The target is pyrroloquinoline quinone biosynthesis protein PqqD from candidate division MSBL1, possibly one domain of it.

Target sequence: MELSKHAKVRMEKFGAVIFDTLKEDVFTTNEQGAEIVQLLQNGKSQREIIEELTNRYDENHDDIASDVNNFLDELAEKEILVGVE

Starting nanobody, numbered sequentially: QVQLVESGGGLVRPGGSLRLSCAASGSVTSSMIYGWYRQAPGKQRELVARIVSPSDIYYADSVKGRFTISRDNAKNAVYLQMNSLKPEDTAVYYCNAGPLFGGLQDYWGQGTQVTVSS

The predicted pose of the binder on its target:
């Protein structure tokens, strides 16, 4: 899986702004969502993302996994994330 | 889908107290971030308080020491205790929720009116 070539990401203090230059859509996400997008840009898998966040945050692993899964599904639904199996 | 319903607003005199409640339903998790925002007529909506966890709570400078946010995960409820109310606290108060890790959109309630007036 990878970000669409039409998706442009700008990191901000509050999180990130994601531009879809093909559809001319704009999305925002929080700081932890920005971390997930950055990990995707660095070629990390869903499993690796969940593991890194579980190591960084004192949160329940299953809650992190659920949030990550839902976020990746949202990105795929918006066609920001492509190649999802 | 998460639905948020605020209650507890009303008319109160300066120096008084109100407790706002927000009931969350739907796909709610224990890691959900909740916040209270407010919007006075002719002003932009502003963040009042946000709770990530019992040890990770934010308050706007204008309400520190007077307002307290809390949550009850068993009831999927979030509260805003407002003490020492001032006329400048008059606004529509909105409950907000979103996932801690990600989310492209937050969820919003319809709002509850708080009026602080003699």
């Amino acid at each position: 899986m990878e970000l669409s070539k039409h998706a442009k990401v700008r990191m901000e203090k509050f999180g990130a702004v994601i531009f879809d230059t093909l559809k001319e859509d704009v999305f925002t996400t929080n700081e932890q969502g920005a971390e997930i997008v950055q990990l995707l840009q660095n070629g990390k898998s869903q499993r690796e993302i969940i593991e890194e966040l579980t190591n960084r945050y004192d949160e329940n692993h299953d809650d992190i996994a659920s949030d990550v899964n839902n976020f990746l599904d949202e990105l795929a639904e918006k066609e920001i994330l492509v190649g999802v199996e | 889908q998460v639905q948020l319903v605020e209650s507890g607003g009303g008319l109160v005199r300066p120096g008084g107290s109100l407790r706002l409640s927000c009931a969350a339903s739907g796909s709610v998790t224990s890691s959900m971030i909740y916040g209270w925002y407010r919007q006075a007529p002719g002003k932009q909506r502003e963040l009042v308080a946000r709770i990530v966890s019992p040890s990770d709570i934010y308050y706007a400078d204008s309400v520190k020491g007077r307002f307290t946010i809390s949550r009850d995960n068993a009831k999927n409820a979030v509260y805003l205790q407002m003490n020492s109310l001032k006329p400048e606290d008059t606004a529509v108060y909105y409950c907000n929720a979103g996932p801690l890790f990600g989310g492209l959109q937050d969820y919003w309630g319809q709002g509850t009116q708080v009026t602080v007036s003699s």

Every structure and binding verdict here comes from computation, not experiment.

Q: The binder's CDR3 residue Leu104 rests against the target's Phe27, Phe71, Glu74 and Leu75. What does Leu104Ser do?

A: Predicted binding hardly changes, so the starting design remains the parent. Serine only grazes Glu74, but the binder's Phe101 picks up target Gly33, Ile36 and Val68, perhaps compensating.

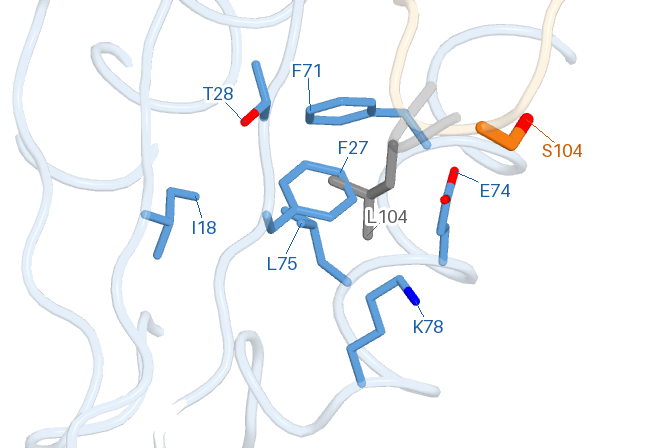
Leu104Ser near target Phe27, Phe71 and Glu74, with the old side chain gray, the new one orange and target residues blue. These views use one predicted model apiece and draw its polar contacts as dashes; the text follows the consensus of the predictions, so the two can differ.

Q: The binder's Asp56 and Gly98 lack steady contacts, while Gly103's backbone hydrogen-bonds to target Thr29. How does Asp56Arg + Gly98Glu + Gly103Thr fare?

A: It is predicted to strengthen binding and becomes the parent. In a shifted pose, Arg56 lies against target Tyr57, Glu98 hydrogen-bonds to Asn30, and Thr103 meets Phe27. The binder's Ser30 and Ser31 also gain backbone hydrogen bonds to target Asp67. Arginine may suit this acidic surface, but no single swap can take the credit.

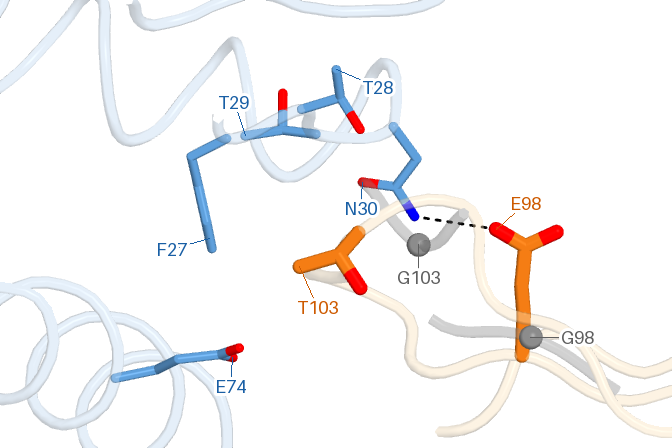
Gly103Thr and Gly98Glu near target Phe27, Thr29 and Asn30, with the old binder overlaid on the new pose.

Q: Ile33, in the binder's CDR1, brushes target Asn30 and Gln32. What about Ile33Tyr?

A: A large predicted loss. Tyrosine only skims Asn30, the pose moves, and CDR1's backbone bonds to target Asp67 disappear. The ring may be too bulky here.

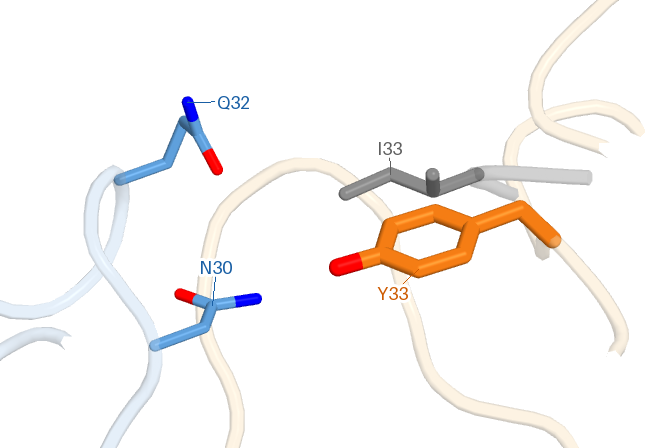
Ile33Tyr beside target Asn30 and Gln32.

Q: In the binder, Val52 lightly touches target Gln32, Tyr57 and Glu59, Ser53 contacts the latter two, and Gly102 bonds to Asn30 through its backbone. What follows Val52Thr + Ser53Gly + Gly102Trp?

A: Predicted binding falls sharply, and no reliable pose emerges. Tryptophan could crowd the backbone pairing, though the three swaps cannot be separated.

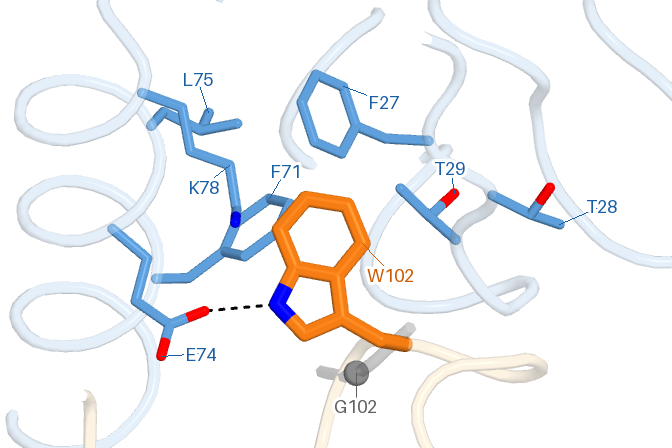
Gly102Trp with target Phe27, Thr28, Thr29 and Phe71.

Q: The binder's Phe101 sits among target Ile36, Leu53, Tyr57, Ile64, Val68 and Phe71. Its Ser53 touches target Tyr57 and Glu59, and its Glu98 bonds to Asn30. How does Ser53Arg + Glu98Arg + Phe101Met do?

A: This mutant is predicted to weaken binding greatly, and its placement is uncertain. Removing the ring from that hydrophobic pocket is one plausible cause, reversing the charge at binder position 98 another.

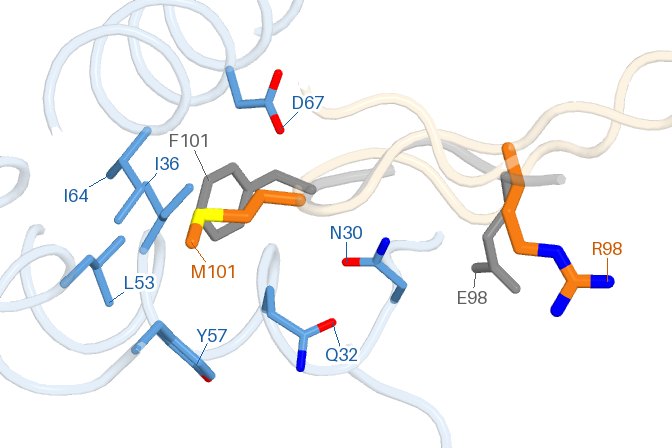
Phe101Met and Glu98Arg with target Asn30, Ile36, Leu53 and Tyr57.

Q: In the parent, the binder's Leu104 now lies against target Phe14, Thr29 and Asn30. What does Leu104Gly do?

A: It brings a predicted gain and is carried forward. Glycine scarcely reaches Asn30, while the binder's Ile33 settles against target Gln32. Since serine was tolerated earlier, the leucine seems dispensable, and glycine's flexibility may help the loop settle.

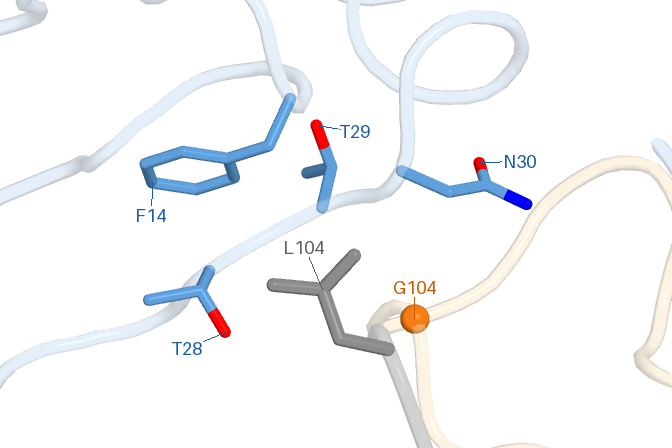
Leu104Gly near target Phe14, Thr29 and Asn30.

Q: The binder's Gly102 pairs backbone to backbone with target Asn30. What happens with Gly102Tyr?

A: The result is a steep predicted loss. Tyrosine contacts and hydrogen-bonds to target Thr29 and Asn30, but the backbone pairing goes, as do CDR1's backbone bonds to Asp67. Such a close approach probably leaves little room for a side chain.

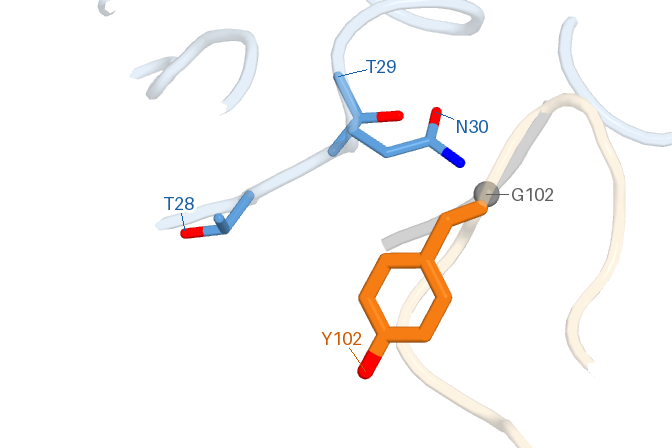
Gly102Tyr beside target Thr28, Thr29 and Asn30.

Q: The binder's Phe101 occupies the pocket between the target's helices. How does Phe101Met fare alone?

A: It is predicted to weaken binding severely, leaving no trustworthy pose. Methionine is hydrophobic too, so the pocket likely needs the ring's flat, rigid shape.

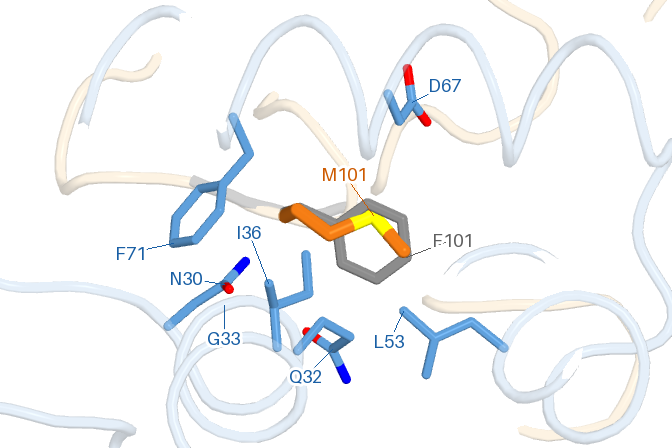
Phe101Met with target Gly33, Ile36, Leu53 and Phe71.

Q: Val52, in the binder's CDR2, nestles against target Gln32 and Tyr57. What about Val52Leu?

A: Predicted binding drops a long way. Leucine keeps Gln32 but loses Tyr57, and CDR1 again gives up its backbone bonds to target Asp67. The longer side chain may push the binder out of place.

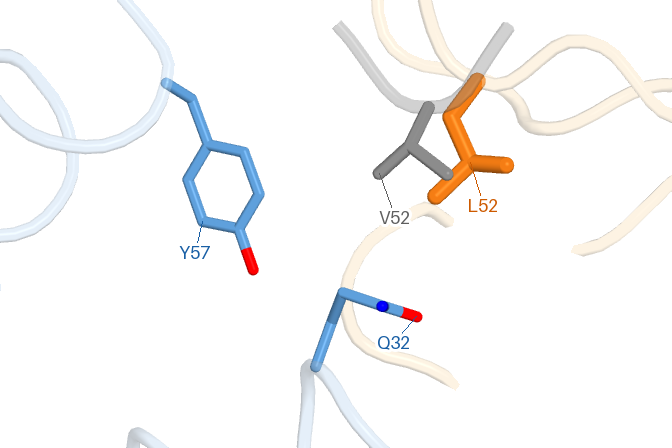
Val52Leu beside target Gln32 and Tyr57.

Q: The binder's Ile33 touches target Gln32, Phe101 fills the pocket, and Thr103 meets target Phe27. What comes of Ile33Leu + Phe101Tyr + Thr103Tyr?

A: A heavy predicted loss, with no dependable pose. Two enlarged CDR3 side chains may overcrowd the site, but the blame cannot be assigned.

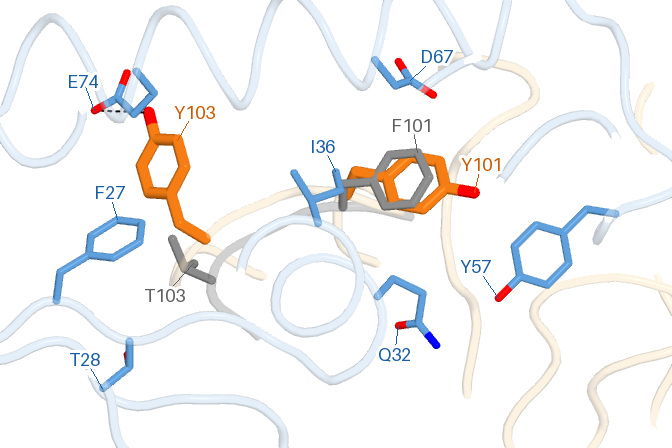
Phe101Tyr and Thr103Tyr with target Phe27, Ile36, Tyr57 and Asp67.

Q: The binder's Phe101 reaches target Leu53, Tyr57, Ile64 and Val68, among others. What does Phe101Tyr do by itself?

A: One added hydroxyl is predicted to weaken binding drastically. The pose shifts and the ring loses all four of those contacts, while the residue forms backbone bonds with target Thr29 and Asn30. The pocket probably cannot accommodate a buried polar group.

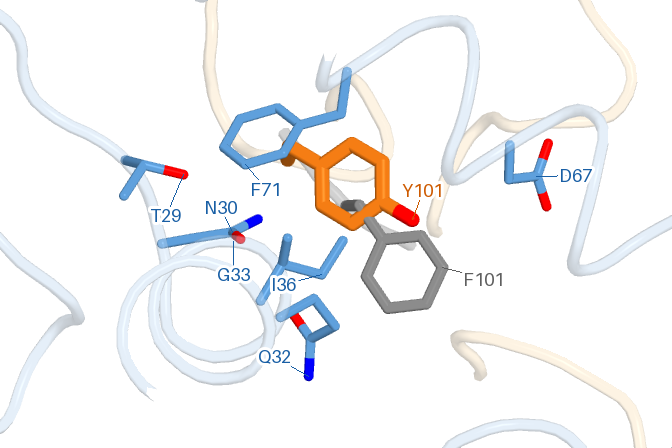
Phe101Tyr among target Asn30, Gly33, Ile36 and Phe71.

Q: The binder's Ser53 bonds to the backbone of target Tyr57, Ser55 skims Arg56 through Asp58, and Leu100 leans on Gln32 and Tyr57. How does Ser53Gly + Ser55Ile + Leu100Ile fare?

A: The predicted loss is large. Ile100 keeps leucine's contacts and adds target Asp67, but Gly53 loses Tyr57 and Ile55 finds no steady partner. CDR1's backbone bonds to Asp67 also go, so loosening both loops may be the cost.

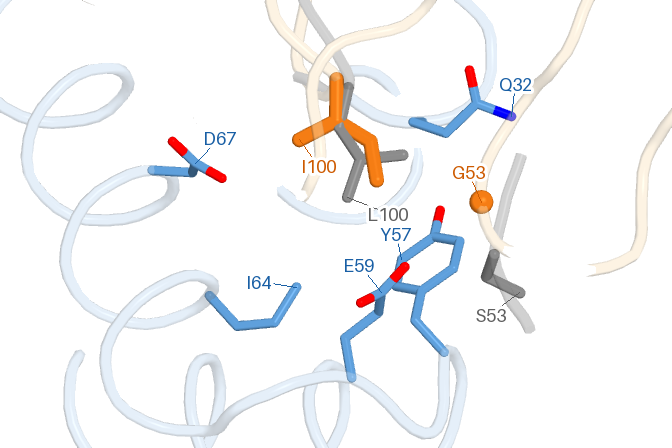
Leu100Ile and Ser53Gly near target Gln32, Tyr57 and Glu59.

Q: The binder's Ser30 touches target Asp63, both it and Ser31 bond to Asp67, and Leu100 contacts Gln32 and Tyr57. What about Ser30Tyr + Ser31Arg + Leu100Gly?

A: Binding is predicted to weaken substantially. In a shifted pose, Arg31 forms salt bridges with target Glu59 and Asp67, and Tyr30 meets Glu59. However, Gly100 makes only faint contact and the binder's Ser53 leaves target Tyr57. The charge pairs apparently cannot repay the lost packing.

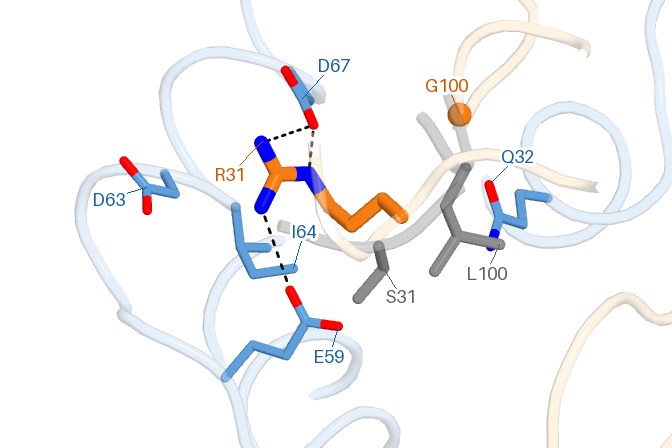
Ser31Arg and Leu100Gly near target Gln32, Glu59 and Asp67, with the old binder overlaid on the new pose.

Q: The binder's Pro99 hydrogen-bonds to target Asn30 through its backbone. What does Pro99Lys do?

A: Predicted binding is about level, and the parent stays. Lysine keeps the bond, suggesting that the main chain matters most here.

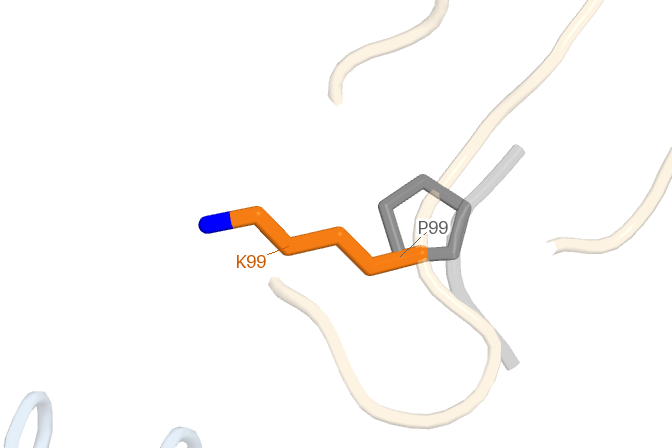
Pro99Lys, with no target residue near enough to draw.

Q: The binder's Ser31 hydrogen-bonds to target Asp67 through both side chain and backbone. How does Ser31Ile fare?

A: A predicted gain makes this mutant the parent. Isoleucine keeps the backbone bond and lies against target Glu59, Asp63 and Ile64. New hydrogen bonds join binder Ser30 to Asp67 and binder Asn73 to Glu59. Covering Ile64 and the acids' nonpolar stems likely outweighs losing the hydroxyl.

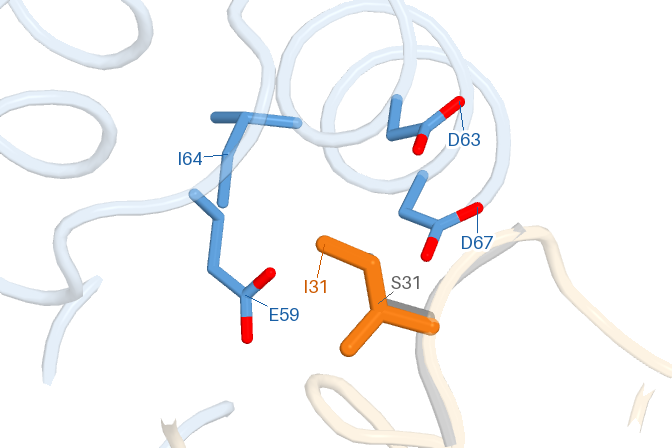
Ser31Ile among target Glu59, Asp63, Ile64 and Asp67.

Q: The binder's Leu100 contacts target Gln32 and Tyr57, Gly102 pairs with Asn30, and Gly104 grazes Thr29 and Asn30. What follows Leu100Ile + Gly102Asp + Gly104Ser?

A: A major predicted loss. Ile100 takes over the Asn30 pairing and reaches target Gly33 and Phe71, Asp102 pairs with Thr28, and Ser104 brushes Thr28. CDR3 seems to slip out of register, possibly because it gives up two glycines.

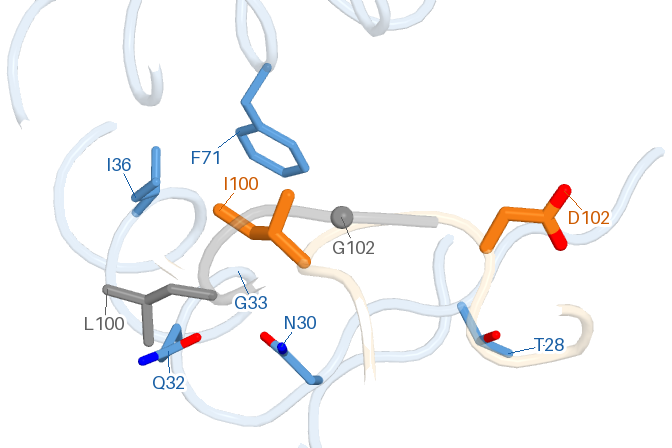
Leu100Ile and Gly102Asp near target Thr28, Asn30 and Phe71, with the old binder overlaid on the new pose.

Q: The binder's Leu100 sits against target Gln32 and Tyr57, with a backbone bond to Asn30. What about Leu100Tyr?

A: It is predicted to weaken binding markedly. Tyrosine retains those contacts, but the binder's Val52, Ser53 and Pro54 lose target Gln32, Tyr57 and Glu59, respectively. The larger ring may wedge CDR2 away.

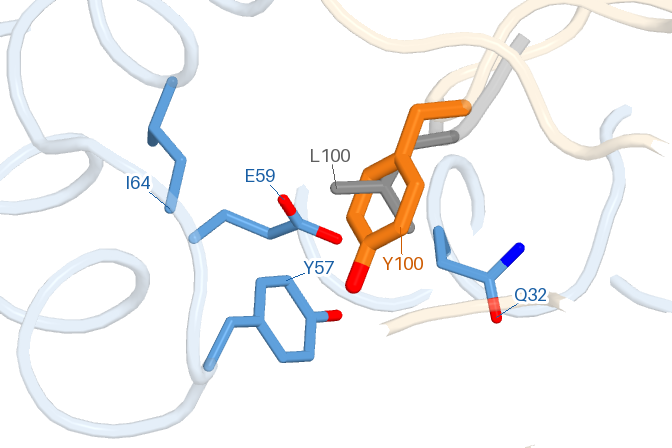
Leu100Tyr near target Gln32, Tyr57 and Glu59.

The best design carries Ser31Ile + Asp56Arg + Gly98Glu + Gly103Thr + Leu104Gly, with a confidently modelled interface and a large predicted gain over the start.

Final sequence: QVQLVESGGGLVRPGGSLRLSCAASGSVTSIMIYGWYRQAPGKQRELVARIVSPSRIYYADSVKGRFTISRDNAKNAVYLQMNSLKPEDTAVYYCNAEPLFGTGQDYWGQGTQVTVSS

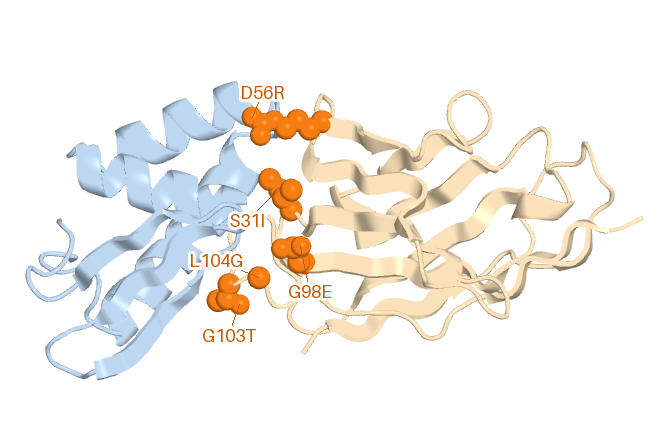
The final complex, with the target pale blue, the binder pale orange and changed side chains as orange spheres.

For this target, the predictions favor phenylalanine at binder position 101, filling the hydrophobic pocket between the helices. Around it, binder residues 99, 100 and 102 hold target Asn30 with their backbones, best supported by leucine at 100 and glycine at 102 and 104. Glu98, Thr103 and Arg56 help as a set, reaching target Asn30, Phe27 and Tyr57. CDR1 does best with isoleucine at 31 covering target Ile64 while its backbone bonds to Asp67, and CDR2 with compact Val52 and Ser53 against target Tyr57.

The predictions disfavor methionine or tyrosine at binder position 101, tyrosine at 33, 100 or 102, and leucine at 52. New contacts rarely pay when they pull CDR1 off target Asp67 or CDR2 off Tyr57.